# An antibody against a lipoyl-binding domain

How does a binder grip a surface where nonpolar patches lie right beside charges? Prolines and aromatic rings offer packing, but covering their charged neighbors costs solvation energy unless the binder supplies polar partners. This is the problem posed by our target, the lipoyl-binding domain of the lipoamide acyltransferase component of the Bacillus subtilis branched-chain alpha-keto acid dehydrogenase complex.

Target sequence: IEQMTMPQLGESVTEGTISKWLVAPGDKVNKYDPIAEVMTDKVNAEVPSSFTGTITELVGEEGQTLQVGEMICKIE

Starting antibody Fv: VH: QVQLVQSGAEVKKPGSSVKVSCKASGGTSSITEDSWVRQAPGQGLEWMGGILLFNSLVNYAQKFQGRVTITADESTSTAYMELSSLRSEDTAVYYCARLEITFSSGSSITTHYKMIWGQGTTVTVSS VL: QSALTQPASVSASPGQSITISCTGTSSLFGRNGALSWYQQHPGKAPKLLIFDVSKRASGVSHRFSGSKSGNTASLTISGLQAEDEADYYCASENDNNEDVFGTGTKVTVL

The predicted pose of the binder on its target:
């Protein structure tokens, strides 16, 4: 089980809001596949998977704002 | 256009360390991975490790675990690979490579990959 | 470490097609199938040709195509040209999150 966290999506960006999940628990993903869309005050961006595996849990909810480094989902 | 410029050739003695730099210019992608690959004379490619810049996650090849350190300095756009306890079999050309990932939005998300390689750094280990 | 095995060399005349095989274990190829191919001319850095088994990198000729069946991936070069003379490597991720290069194939254009 590995954890994926809210990435730093730009210089000086400290947080991001999950606008849309692109995956669900049980989905198989490759490293670099987009797993979520995130909004910040500077940019909107897709978040890539850091691992190849199967998504086991989505921790952040759509509409939730999370700090850079906070866990957003789990993968095995 | 992104370019990766590596530090110059080095001649090292066994038991010492080498730190190779890889400076990026012209790139704007926020989602990148820098990798280090070496090639001994007349041999194939050998992955040493990589760093995901967007979350600082580092992976090392098991063969080099304990001897290699991969870091990045975002303020200077420079990645580093340091290899310690050098031996003659570490003589090789060392490459940095950057994978840049972008996503096109629209009716569906399309992933675009762009890989750029540095020019290589020759490290010679001899007594 | 675990190897991706390629033929040492392949040769053909200009205009012909060649196929380079890359054979691994079922554990390597059972992971999502993320496999890439690289081209390297003498004295030059490698160049990514194919990612995700069959997708061409930007700027890569349509003469290059990739496929996978079972534990064997294949790179096909159609319409062989002199500039295709180079070394070719497959690459994949193992179950320790390491990238692994194949043994390499020298392509000679006769």

All structures and binding changes here are computational predictions, with no laboratory measurement behind them. The prefixes H: and L: mark the antibody's heavy and light chains, and residues without a prefix belong to the target. Numbering runs sequentially along each chain and follows no antibody scheme.

At the start, the heavy-chain loops cover P7, P48, Y32 and P34, with H:E33 forming a salt bridge to K31. The light chain meets N30 and T52. Each round mutates the running best and is compared with it.

## CDR-H3 along the Y32 loop

Round 1 changes T to K at position H:111, where the threonine only grazes P34. The mutation is predicted to strengthen binding and joins the running best. The lysine forms a salt bridge with D33, hydrogen-bonds to the backbone of K31 and packs against Y32, which H:L52 and H:F54 now also touch. Lysine probably suits this spot because its long hydrocarbon stem can lie against a ring while its charged tip reaches polar partners.

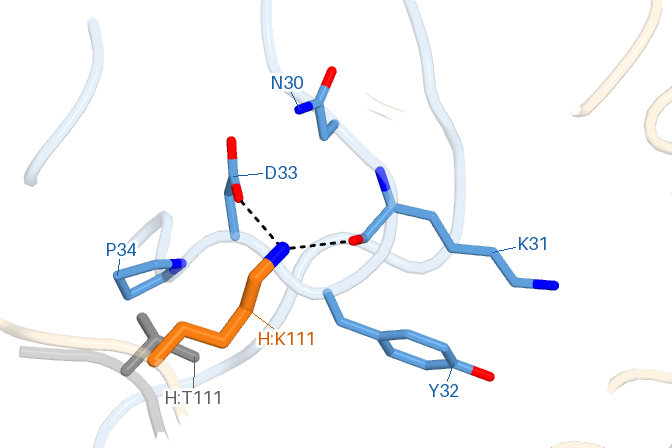
T to K at H:111 beside K31, Y32, D33 and P34, with the old side chain in gray, the new one in orange and target residues in blue. Dashes in these pictures mark polar contacts in a single prediction; the discussion ignores those that don't recur across predictions.

Round 2 tries F to W at position H:103, whose phenyl ring rests on P34, E46 and P48. The variant underperforms in silico and is dropped. Tryptophan keeps the proline contacts and adds a hydrogen bond to the backbone of Y32, but leaves E46. Elsewhere, H:I31 loses P48 and H:F54 loses Y32. The larger ring may disturb neighboring packing by more than a hydrogen bond can repay.

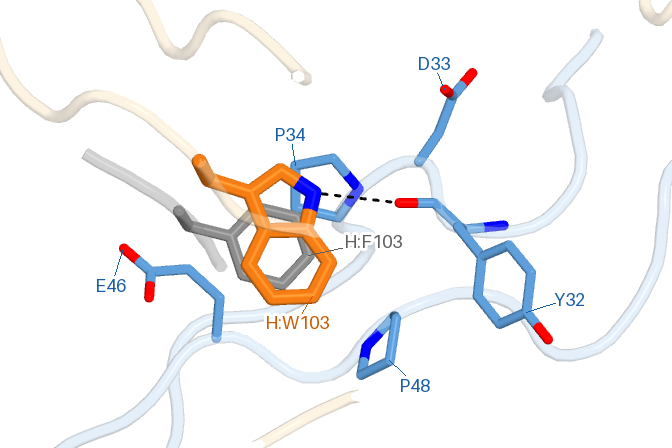
F to W at H:103, with Y32, D33, P34, E46 and P48.

Round 3 makes K to F at position H:111, replacing the lysine that engages K31, Y32 and D33. The result is a large predicted loss, and lysine stays. No reliable bound structure emerges, so there are no new contacts to read. Phenylalanine cannot form the salt bridge or the hydrogen bond, and its rigid bulk may also fit poorly beside D33.

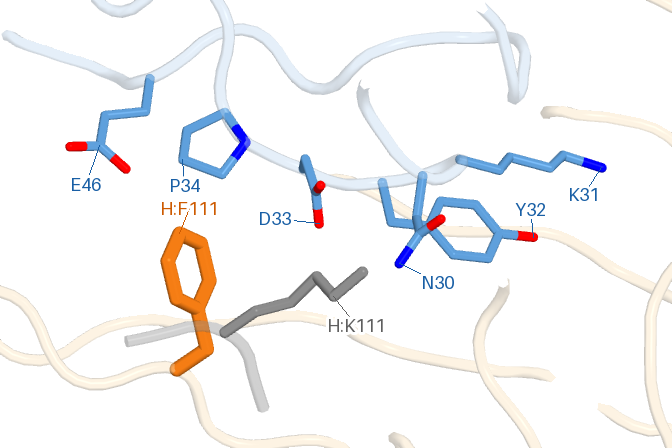
K to F at H:111, shown with the stretch from N30 to P34 and with E46.

## The heavy chain around P48 and Y32

Round 4 combines I to F at position H:31 with S to R at position H:105. The isoleucine packs on P48, while the serine has no lasting target contact. Together they are predicted to be advantageous, and both carry forward. H:F31 spreads across P7, L9, E46, V47 and P48, and H:R105 forms a salt bridge with E46. Meanwhile, H:F54 loses Y32 and P48, and H:K111 loses its hydrogen bond to the K31 backbone. Broader nonpolar coverage and charge pairing are both plausible causes, and this round cannot separate them.

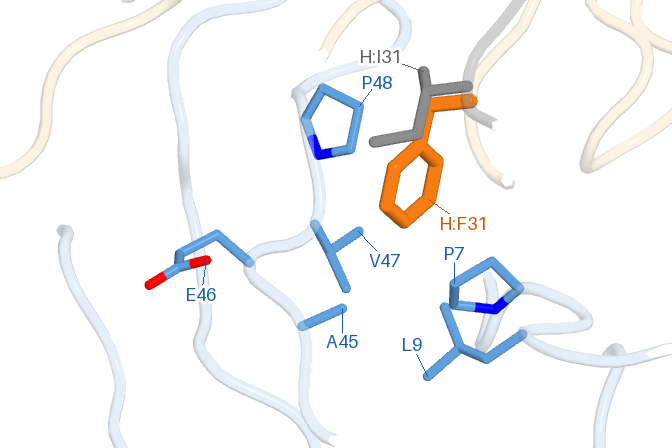
I to F at H:31, with P7, L9 and the strand from A45 to P48.

Round 5 changes Y to L at position H:113, where the tyrosine packs against Y32. This gives a predicted gain, and the leucine enters the running best. It too packs on Y32, so the local contacts do not explain the result. Farther away, H:F31 reaches A45, and H:F54 regains P48 and forms a backbone-to-backbone hydrogen bond with Q8, while H:L52 releases K31 and Y32. The smaller side chain may let the heavy chain settle differently against the target.

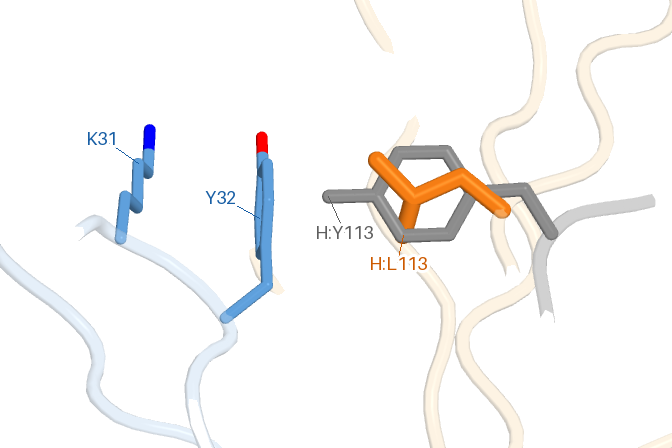
Y to L at H:113, next to K31 and Y32.

## The light chain near N30 and F51

Round 6 tests N to Q at position L:97. The asparagine hydrogen-bonds to E2 and packs on F51. Predicted binding is essentially unchanged, and the running best stands. Glutamine keeps the F51 contact but loses the hydrogen bond, which suggests that this bond is worth little. Water can often replace such a partner at a protein surface.

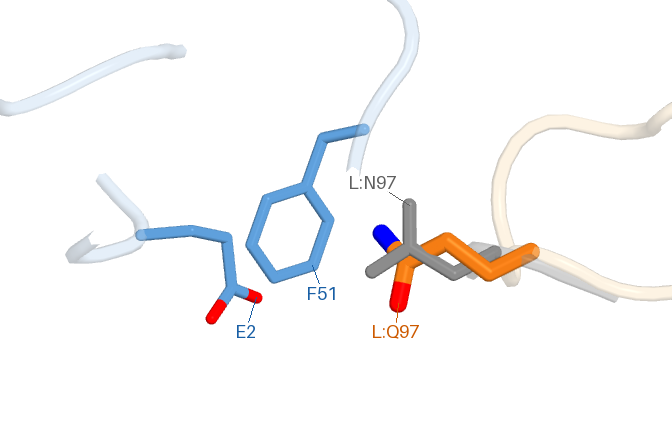
N to Q at L:97, with E2 and F51.

Round 7 introduces A to Y at position L:34, where alanine only brushes N30 and T52. The mutation is predicted to be tolerated, without a clear benefit, and is not kept. The new residue hydrogen-bonds to N30 through its backbone and packs on N30, K31 and Y32, while L:E93 gains a salt bridge with K31. These additions do not explain the flat result, although the cost of desolvating polar groups could offset them.

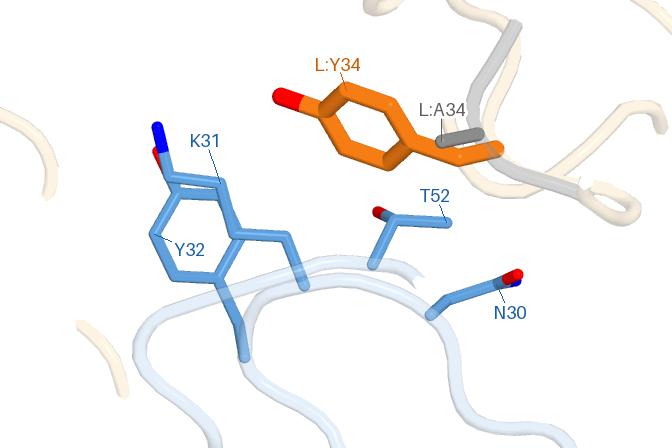
A to Y at L:34, with N30, K31, Y32 and T52.

Round 8 pairs G to D at position L:33 with N to Q at position L:97. The glycine backbone hydrogen-bonds to N30, and the asparagine touches E2 and F51. In silico the pair runs about level with the running best, so neither is adopted. Aspartate makes only marginal contact with N30, glutamine again holds only F51, and L:N32 picks up packing on T52. The hydrogen bonds to N30 and E2 both appear dispensable.

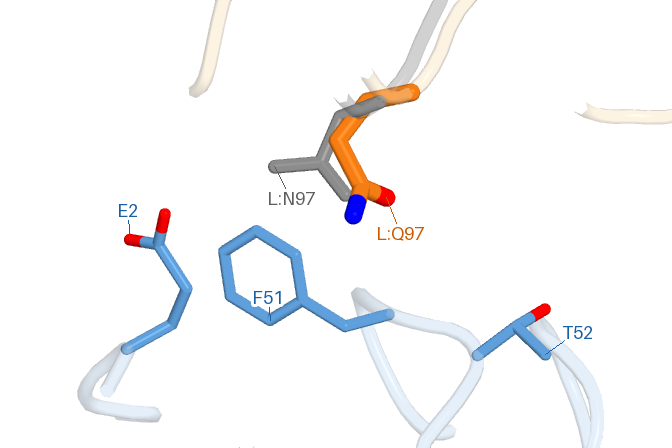
N to Q at L:97, drawn with E2, F51 and T52.

Round 9 takes G to D at position L:33 alone, again altering the residue whose backbone bonds to N30. There is no clear predicted gain or loss, and glycine remains. As before, aspartate skims N30 and L:N32 packs on T52. Since each mutation is neutral by itself, the previous result is unlikely to conceal opposing effects.

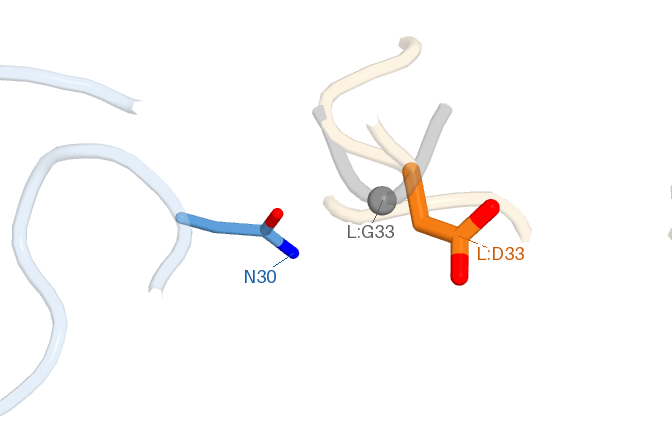
G to D at L:33, beside N30.

## CDR-H3 near E37 and E46

Round 10 makes F to R at position H:103 and I to R at position H:109. In the running best, the phenylalanine packs on D33, P34, E46 and P48, and the isoleucine on L22 and P34. The pair is predicted to weaken binding and is discarded. H:R103 packs on E46 and forms a salt bridge with it. H:R109 retains L22 and pairs with E37 and E46, but sits near the like charge of K20. H:K111 adds packing on D33, while H:R105 loses its salt bridges to E37 and E46. Neither mutation can be blamed alone, but together they seem to sacrifice proline packing for glutamates that already had a partner.

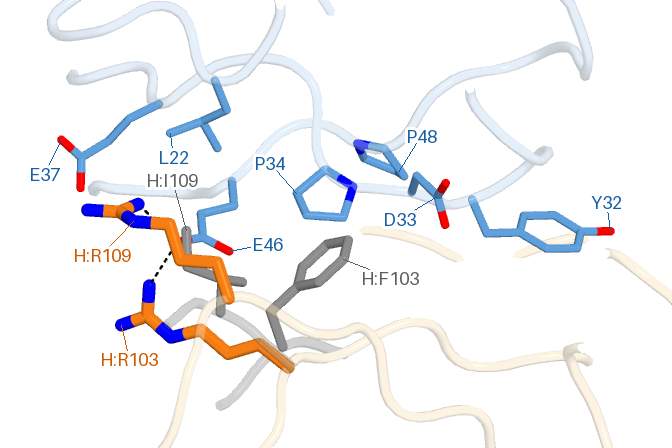
F to R at H:103 and I to R at H:109, with L22, P34, E37, E46 and P48.

Round 11 changes T to S at position H:102, which has no persistent contact with the target. The change is predicted to be neutral and is not retained. Serine makes no steady contact either, so the missing methyl group apparently matters little to the interface or the loop's shape.

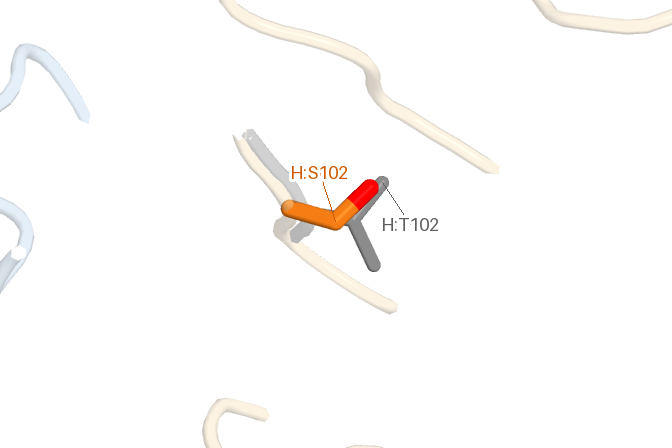
T to S at H:102, with no target residue near enough to draw.

Round 12 tries R to L at position H:105, where arginine forms salt bridges with E37 and E46. The variant performs much like the running best in silico, and arginine stays. Leucine merely brushes E46. The salt bridges may therefore return little more than it costs to strip water from their charges.

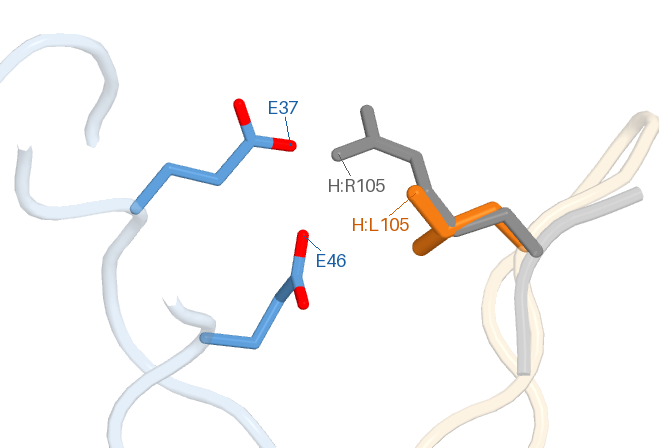
R to L at H:105, with E37 and E46.

## The loops facing T52, D33 and P7

Round 13 makes R to K at position L:31. The arginine packs on T52 and hydrogen-bonds to its backbone. Predicted binding hardly moves, and the mutation is left behind. Lysine has no steady target contact, suggesting that this light-chain interaction also contributes little.

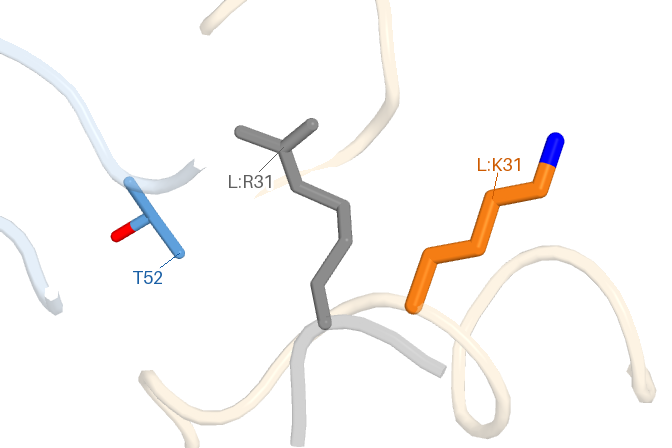
R to K at L:31, near T52.

Round 14 combines K to I at position H:111 with M to I at position H:115. In the running best, the lysine pairs with D33, packs on Y32 and again bonds to the K31 backbone, while the methionine has no stable target contact. The combination is predicted to be damaging and is not kept. H:I111 packs on D33 and P34 without offering a polar partner, and H:I115 still makes no steady contact. H:E33 also loses its packing on Y32, and L:R31 its bond to the T52 backbone. Removing the lysine is the likelier cause, in line with rounds 1 and 3, but an indirect effect from H:115 cannot be excluded.

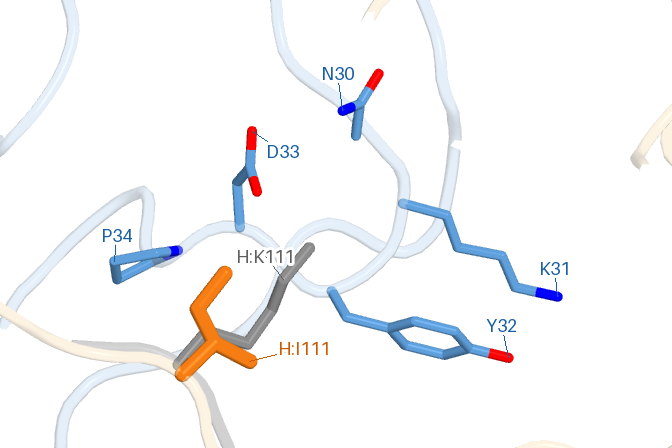
K to I at H:111, alongside N30, K31, Y32, D33 and P34.

Round 15 changes F to L at position H:54. The phenylalanine packs on P7 and P48, and its backbone hydrogen-bonds to that of Q8. A predicted loss follows, so phenylalanine stays. Leucine still touches both prolines, but the Q8 bond disappears, H:F31 loses P7 and A45, and H:I101 loses P48. Flat aromatic faces pack well against proline rings, and this one may also hold its neighbors in place.

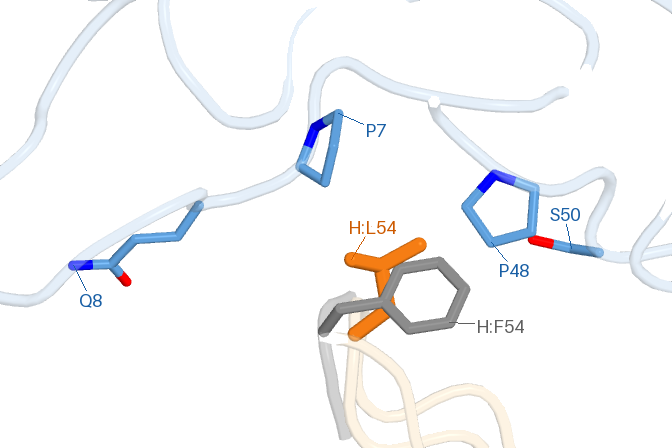
F to L at H:54, with P7, Q8, P48 and S50.

Round 16 makes R to S at position H:105, returning the partner of E37 and E46 to its starting identity. The reversal is predicted to be tolerated, with no real change, and the running best keeps arginine. Serine has only a glancing contact with E46. This agrees with round 12 and suggests that the gain in round 4 comes mainly from H:F31, although the background now also includes H:L113.

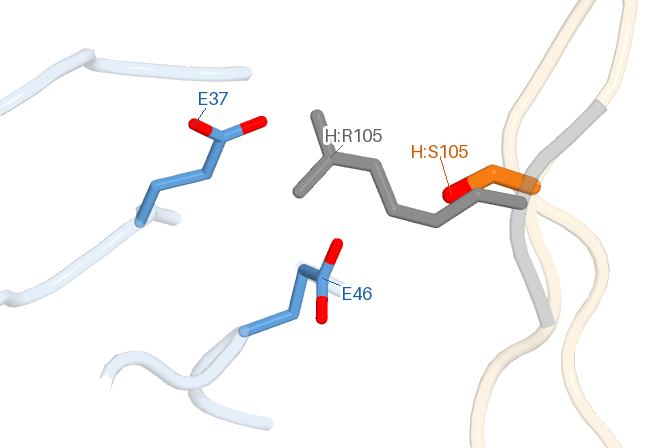
R to S at H:105, with E37 and E46.

Round 17 combines F to A at position H:54 with F to G at position H:103. The former ring covers P7 and P48, and the latter D33, P34, E46 and P48. The variant underperforms severely in silico and is discarded. No dependable bound arrangement is found. Removing both rings probably strips away much of the proline packing, and glycine may loosen CDR-H3, but their shares cannot be separated.

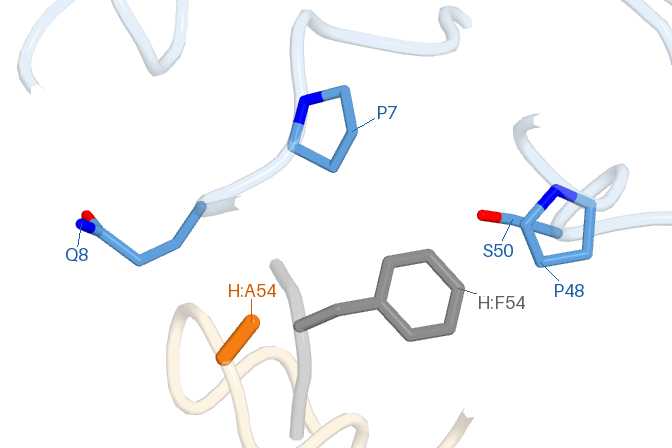
F to A at H:54, with the variant laid onto the earlier design's pose beside P7, Q8, P48 and S50.

## The interface as a whole

The best design overall comes from round 5 and carries H:F31, H:R105, H:K111 and H:L113. It far outperforms the starting antibody in silico, and its interface is predicted with confidence.

Final sequence: VH: QVQLVQSGAEVKKPGSSVKVSCKASGGTSSFTEDSWVRQAPGQGLEWMGGILLFNSLVNYAQKFQGRVTITADESTSTAYMELSSLRSEDTAVYYCARLEITFSRGSSITKHLKMIWGQGTTVTVSS VL: QSALTQPASVSASPGQSITISCTGTSSLFGRNGALSWYQQHPGKAPKLLIFDVSKRASGVSHRFSGSKSGNTASLTISGLQAEDEADYYCASENDNNEDVFGTGTKVTVL

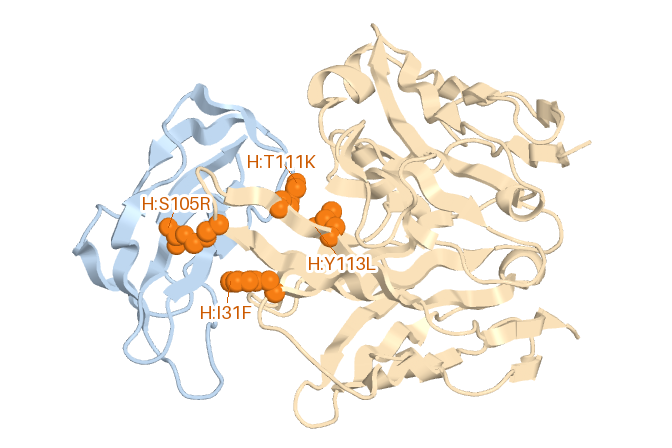
The whole final complex, with the target in pale blue, the binder in pale orange and side chains that differ from the start as orange spheres.

The predictions favor a binder that covers the target's prolines with phenyl rings: H:F31 and H:F54 over P7 and P48, and H:F103 across P34 and P48. Along the K31 to D33 stretch, they favor a long, flexible, positive side chain at H:111, where lysine pairs with D33 and lies against Y32. At H:113, leucine is preferred to tyrosine against that same ring. H:E33, H:L99 and H:I101 also surround Y32 in the model, but their importance is untested.

The arginine at H:105 appears optional, and none of the tested light-chain mutations clearly shifts predicted binding. The changes to avoid, according to the predictions, are nonpolar replacements at H:111, shrinking the ring at H:54, enlarging the ring at H:103, and trading the nonpolar pair at H:103 and H:109 for arginines.